# Reshaping a minibinder for a MoaD/ThiS family protein

The surface our binder covers is a stretch of β-sheet, its neighboring loops and the C-terminal tail of a MoaD/ThiS family protein from Streptosporangiales. An 88-residue minibinder lays its second and third helices across it.

The target: MTTFRVSGALLRFTDFQPRLRVADGTVQSAIDELVGRYPGMAEVLYDRNGRLRRTHRFALNGELLTGRFLHLEVGSDDQIDILLAVSGG

The starting binder: PSAREEVEEIIREMEELIEEFAAQLGREDKEAVRRFSQRRGYRGFRAMQEGLEFAERGELTAEQVRRLYDVANRFIAAWERLVDDLDQ

Structure prediction before any mutation:
Amino acid sequence: MTTFRVSGALLRFTDFQPRLRVADGTVQSAIDELVGRYPGMAEVLYDRNGRLRRTHRFALNGELLTGRFLHLEVGSDDQIDILLAVSGG
Amino acid sequence: PSAREEVEEIIREMEELIEEFAAQLGREDKEAVRRFSQRRGYRGFRAMQEGLEFAERGELTAEQVRRLYDVANRFIAAWERLVDDLDQ
């Protein structure tokens, strides 16, 4: 199982569960499983065209993901973080 | 440490990261800069999020909230500038 960490304003979408176990796979499959479990996350994470919004950053094992990262493999010792960018007061 | 003490450390750390990111601009070893941005960016975004959680819980002074928002916006701008420089 891969760990998905959610914090800050995103906690209200996961019933205030900060760490969620998801099946091993890719970064994309982990996001898909999270959204499937907590459908309210879809509107926060995706725009109207089904693309990830730039208002959030993703990290894998303490390093921010940049470029094309959705195909990266994730396993049982891996942690994915969603980090919210500041949106002004 | 209290939230008010922790946020002062957060602000200082983010100010240091802003300077570190600016110092990386234009360097030739793009792979080293990319790795730096990924690790130090993560640390900065984590620190920012912790500070904002203190603010949301009402644990900071109004002045500290204002300073936290200021440094957070400057941090994001500095990090995005560095990432854009890597794509040149």

Every structure and outcome here is a model's prediction, untested by experiment. All changes are in the binder, and each design is built on and compared with the running best.

## I76A

We begin in helix 3, where I76 rests against the target's A85. The predicted effect of I76A is favorable for binding, so it becomes the running best. Alanine only grazes A85, and the binder's Y69 lets go of the target's V86. These contacts do not explain the gain.

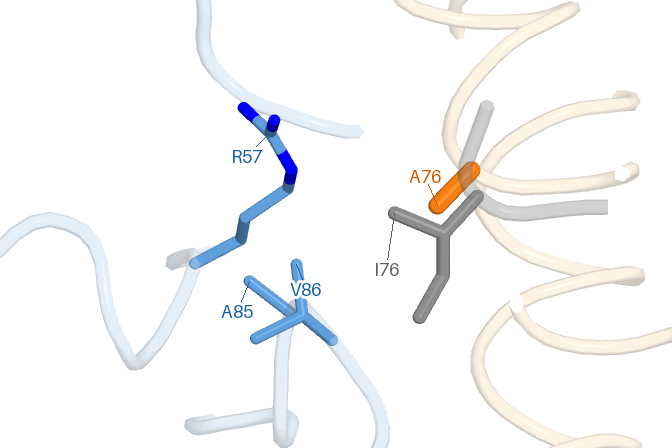
I76A near target R57, A85 and V86, with the old side chain gray, the new one orange and target residues blue. Throughout, dashed lines are the polar contacts of just the one model drawn; the text follows the consensus of the predictions, so the two can differ.

## W79H

Also in helix 3, W79 covers the target's R57, L64 and T66. If we introduce W79H, the model gives much looser binding, and we keep tryptophan. No reliable pose emerges; perhaps this version of the interface depends on the larger ring.

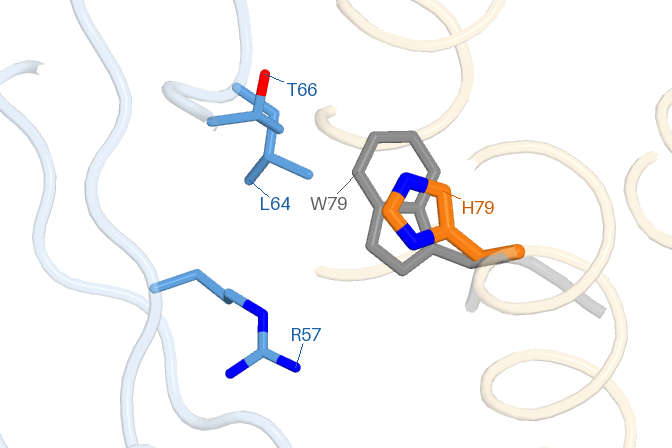
W79H beside target R57, L64 and T66.

## Q38R, Q49N and W79H

Now W79H comes with two changes in helix 2. Q38 makes a backbone hydrogen bond with the target's L64, while Q49 hydrogen-bonds to target S7 and the L84 backbone. This form is predicted to grip far more tightly and becomes the running best.

R38 keeps the backbone bond and adds a salt bridge to target E63. N49 holds the L84 backbone and nestles against target S7 and L83, while H79 touches target L64. The binder's E56 also pairs with target R12. Since histidine alone fared badly, the helix 2 changes apparently make the difference, though we cannot divide the credit between them.

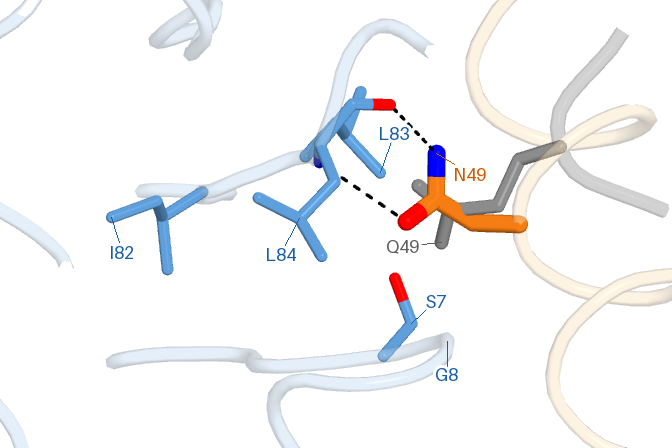
Q49N among target S7, L83 and L84.

## F45L

Midway along helix 2, F45 sits against the target's R57, L64, L83 and A85. Given F45L, predicted binding rises, and we carry it forward. Leucine still meets R57, L64 and L83, although the binder's H79 leaves L64. A flexible aliphatic chain may fit this mostly nonpolar patch more comfortably than a flat ring.

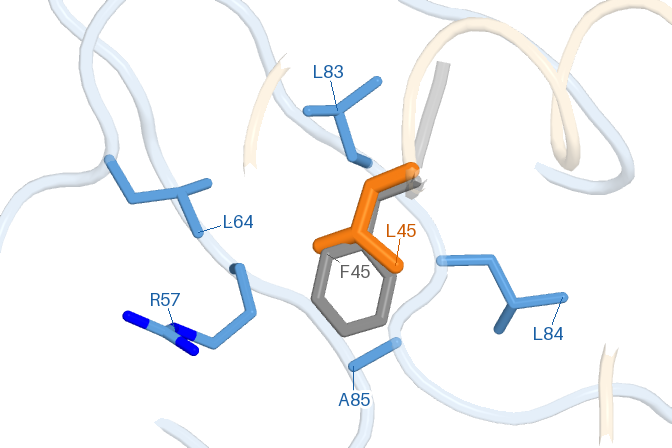
F45L facing target R57, L64, L83 and A85.

## R38K, Y42W and M48R

In helix 2, R38 pairs with target E63, and M48 touches target A85. Y42 spreads over target A59, G62, E63, L64 and L83 and hydrogen-bonds to D81. When these changes enter the running best, predicted binding is greatly weakened, so we discard them. The model cannot place the binder with confidence. A bulkier ring or a charge beside A85 could be responsible, but no change is isolated.

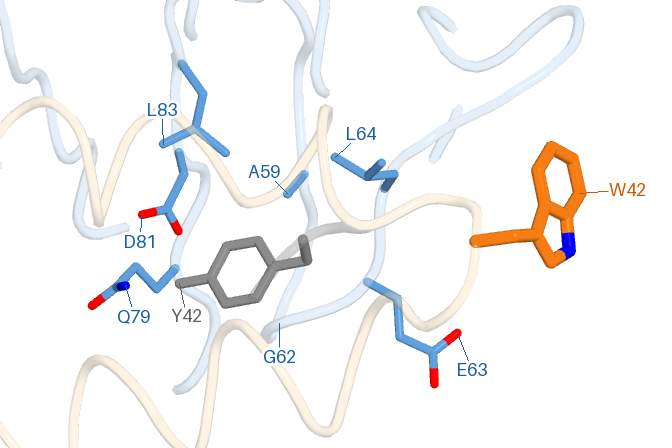
Y42W, laid onto the earlier pose, near target A59, G62, E63 and D81.

## A76I and V83E

Neither A76 nor V83, both in helix 3, has a steady target contact. The pair's computed effect is favorable for binding, and this becomes the running best. Isoleucine now lies against target V86 and S87, and E83 forms a salt bridge with target R57, while the binder's E56 loses target R12.

Either new contact might help. Removing this same isoleucine was favored earlier, so its value may depend on its surroundings.

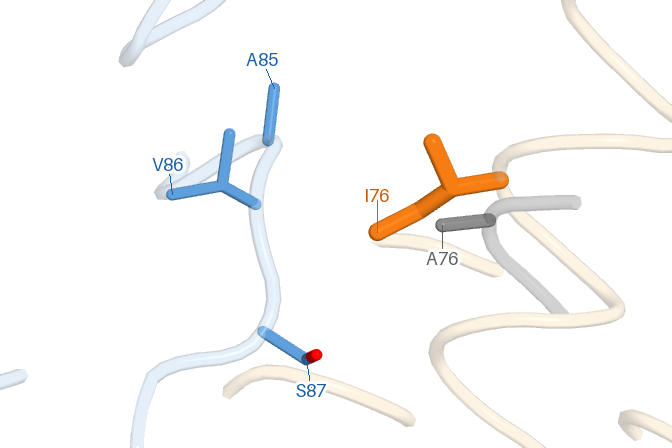
A76I beside target A85, V86 and S87.

## E53Q

E53, in helix 2, touches the target's G8 and hydrogen-bonds to its backbone. If we introduce E53Q, we see steady predicted binding, and the running best stays. Glutamine merely brushes target G8 and L11, suggesting that the charge and the hydrogen bond are dispensable.

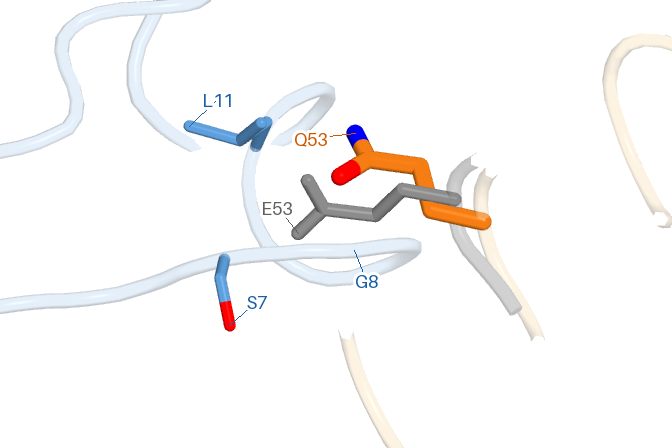
E53Q near target S7, G8 and L11.

## L45V

Back in helix 2, L45 contacts target R57, L64, L83 and A85. The L45V form is predicted to grip far less tightly, so leucine stays. No convincing pose is found. Valine is nonpolar too, but it is shorter and β-branched, so it probably reaches the patch poorly and suits the helix less.

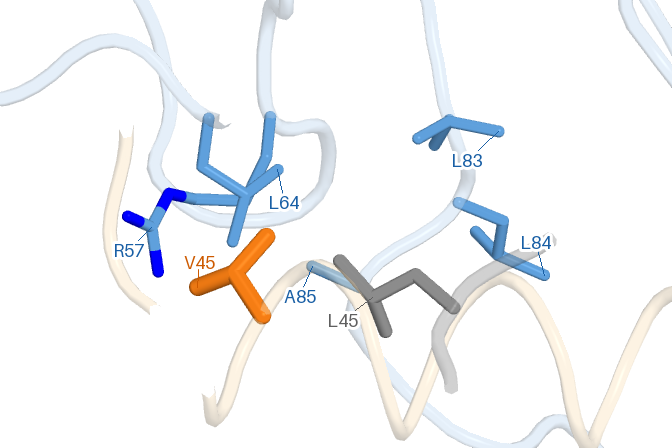
L45V, laid onto the earlier pose, facing target R57, L64 and L83.

## L52M

L52, in helix 2, only skims the target's L84. Given L52M, modelled binding stays level, and we retain leucine. Methionine reaches target S87, but this peripheral contact seems to add little.

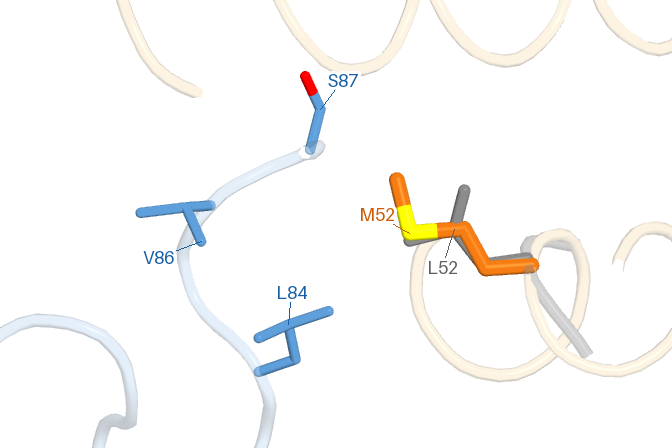
L52M near target L84, V86 and S87.

## L45F, E50R and E80D

L45 occupies the patch around target L64 and L83, while E50 in helix 2 and E80 in helix 3 have no lasting target contacts. When all three change, predicted binding is sharply weakened, and we set the design aside.

Phenylalanine meets target R57, L64 and L83, and R50 finds no partner. D80 takes over the salt bridge to target R57 from the binder's E83, and the binder's N73 loses its hydrogen bond to target S87. The result fits the earlier preference for leucine, though the other changes may contribute.

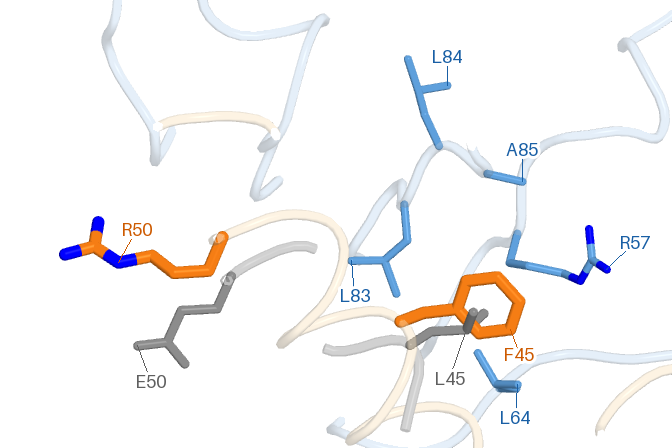
L45F and E50R, with target R57, L64, L83 and A85.

## L45Q, R46K and N49M

Here L45 changes along with two helix 2 neighbors. R46 touches target R5 and L83 and forms a salt bridge with D81; N49 hydrogen-bonds to target S7 and the L84 backbone. The predicted effect is strongly unfavorable for binding, and nothing is kept. The pose becomes uncertain, plausibly because a polar group now faces the nonpolar patch while methionine cannot make asparagine's hydrogen bonds.

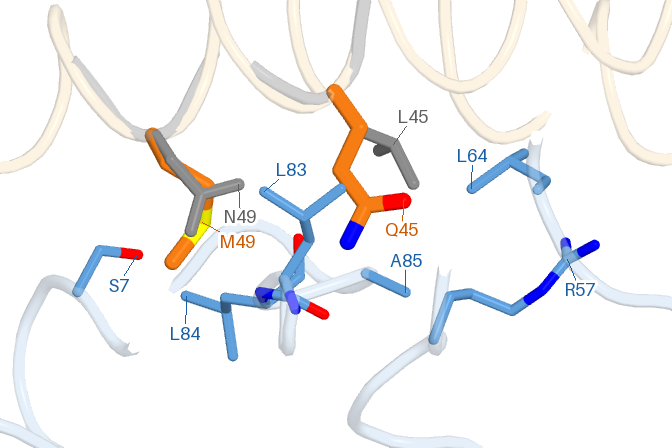
N49M and L45Q, laid onto the earlier pose, near target S7, L64, L83 and L84.

## I76V

In helix 3, I76 leans on target V86 and S87. If we introduce I76V, the model shows steady binding, and isoleucine remains. Valine makes only glancing contact with target A85, so close packing on the tail appears optional here.

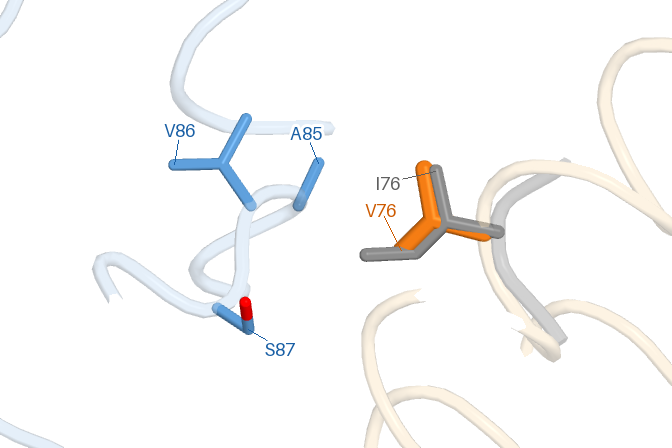
I76V beside target A85, V86 and S87.

## Y42H

Y42, in helix 2, spans the target's surface from A59 and G62 to L83 and hydrogen-bonds to D81. The Y42H form is predicted to grip much less tightly, and we keep tyrosine. There is no dependable pose. Histidine's smaller ring probably cannot both cover that surface and reach D81.

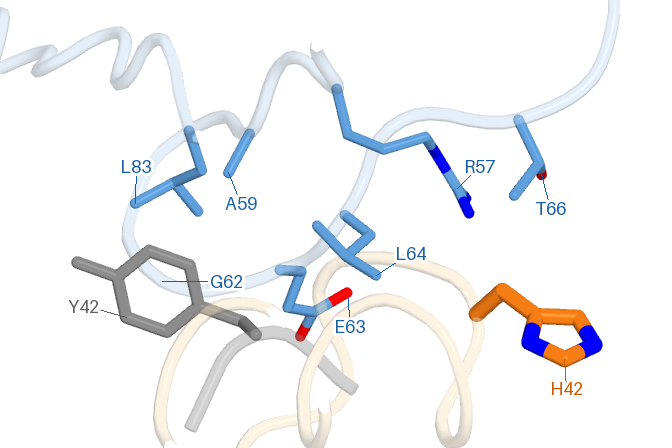
Y42H, laid onto the earlier pose, near target A59, G62, E63 and L83.

## Y42Q

We stay with that tyrosine and its contacts. Given Y42Q, predicted binding drops steeply, so the running best is unchanged. Again the model settles on no pose. Glutamine can hydrogen-bond but has no ring, which, alongside histidine, suggests that tyrosine's shape and reach matter together.

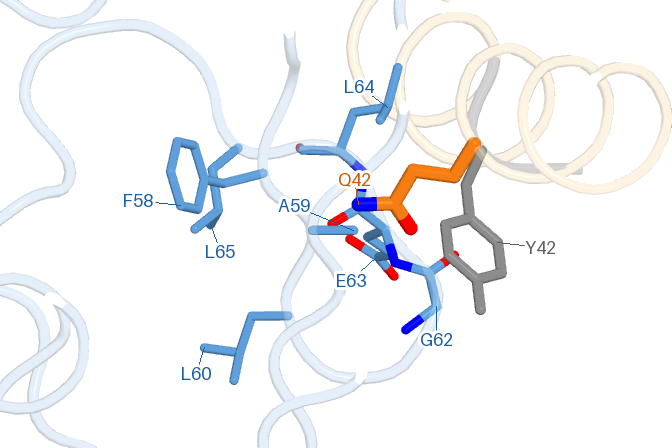
Y42Q, laid onto the earlier pose, near target A59, G62, E63 and L64.

## R38V, G41Y and Y69T

In helix 2, R38 pairs with target E63, and G41 hardly reaches target L64. In helix 3, Y69 lies against target G88 and G89. When these changes are introduced, computed binding is severely weakened, and we drop them. The binder has no well-defined placement. A lost salt bridge, crowding at position 41 or lost contact with the tail could each contribute.

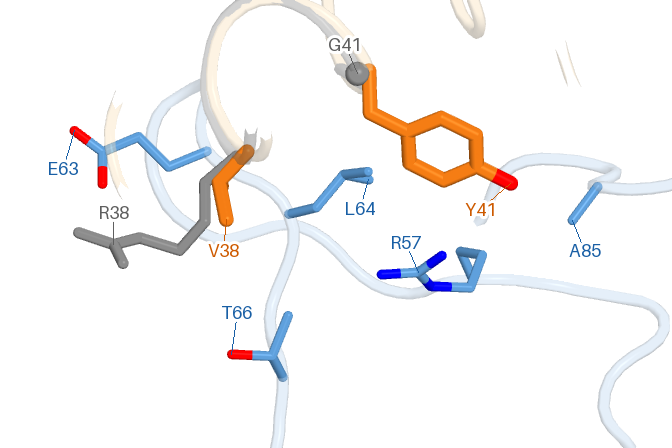
R38V and G41Y, laid onto the earlier pose, near target E63, L64 and T66.

## E83D

The binder's E83, in helix 3, forms a salt bridge with target R57. The predicted effect of E83D is neutral for binding, and glutamate stays. The shorter aspartate has no steady target contact, so that bridge seems unnecessary, although a nearby negative charge might still help.

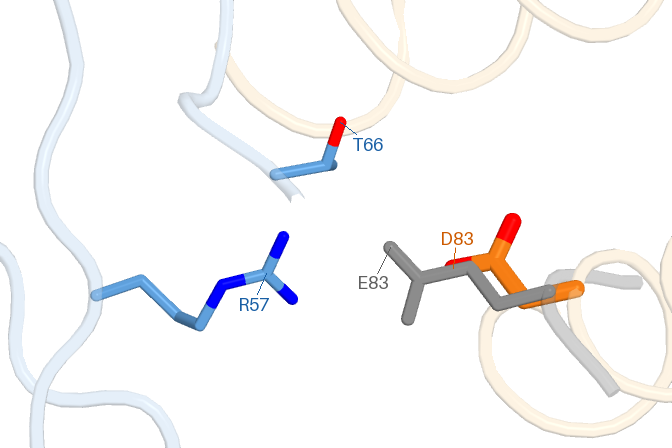
E83D near target R57 and T66.

## R38K, R39A and R46F

These helix 2 arginines all make salt bridges: R38 and R39 with target E63, and R46 with target D81. If we introduce this set, we see far looser predicted binding, so the arginines remain. No trustworthy pose results. Losing positive charge opposite the target's acids is a likely reason, though we cannot single out one position.

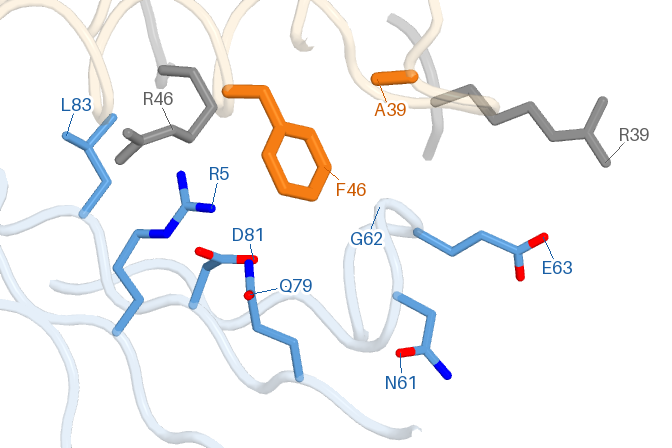
R46F and R39A near target R5, E63, D81 and L83.

## L45D, Y69F and I76K

L45 contacts the patch around target L64 and L83, Y69 touches target G88 and G89, and I76 meets target V86 and S87. This form is predicted to grip far less tightly and is not kept. The model finds no clear arrangement. Charges against nonpolar surface are usually costly, making D45 and K76 plausible causes.

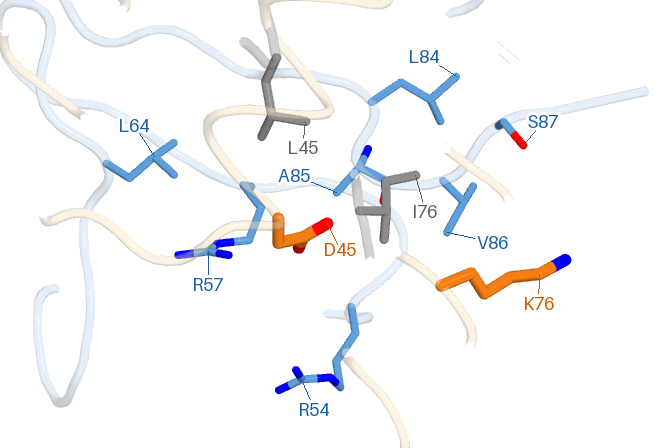
L45D and I76K, laid onto the earlier pose, near target R57, L64, A85 and V86.

## G41A, E53R and E83Y

G41 grazes target L64, E53 hydrogen-bonds to the target's G8 backbone, and E83 pairs with target R57. Given these changes, predicted binding drops sharply, and the running best stands.

A41 now touches target L64, Y83 hydrogen-bonds to target T66, and R53 only brushes the target's G8 loop. Meanwhile, the binder's Y42 loses target L64 and its N49 loses the hydrogen bond to target S7. The new contacts may come at the expense of central ones.

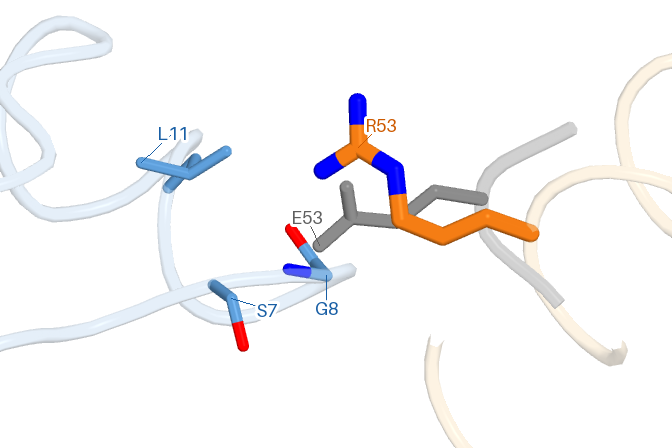
E53R near target S7, G8 and L11.

## What this target wants

The overall best is the design reached with A76I and V83E. It differs from the start by Q38R, F45L, Q49N, W79H and V83E, and is predicted to bind far better, with a confidently modelled interface.

Its sequence: PSAREEVEEIIREMEELIEEFAAQLGREDKEAVRRFSRRRGYRGLRAMNEGLEFAERGELTAEQVRRLYDVANRFIAAHERLEDDLDQ

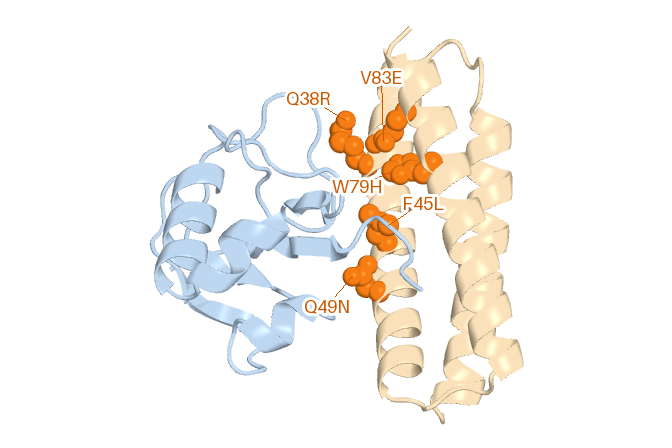
The final complex, with the target pale blue, the binder pale orange and side chains that differ from the start as orange spheres.

The predictions favor an interface carried by helix 2. The clearest preferences are tyrosine at binder position 42, covering the target's sheet and reaching its D81, and leucine at 45, against target L64 and L83. Evidence from combined changes also supports arginines at 38, 39 and 46, facing target E63 and D81, and asparagine at 49, bonding to target S7 and the L84 backbone.

The edges look more forgiving. Binder position 52 accepts leucine or methionine, 53 glutamate or glutamine, 76 isoleucine or valine, and 83 either acid near target R57. Histidine at 79 is tolerated in the company of R38 and N49.

The predictions argue against smaller polar residues at 42 and valine at 45. More tentatively, they disfavor polar or charged groups against the nonpolar patch, stripping away the arginines, and gaining outlying contacts at the cost of those in helix 2.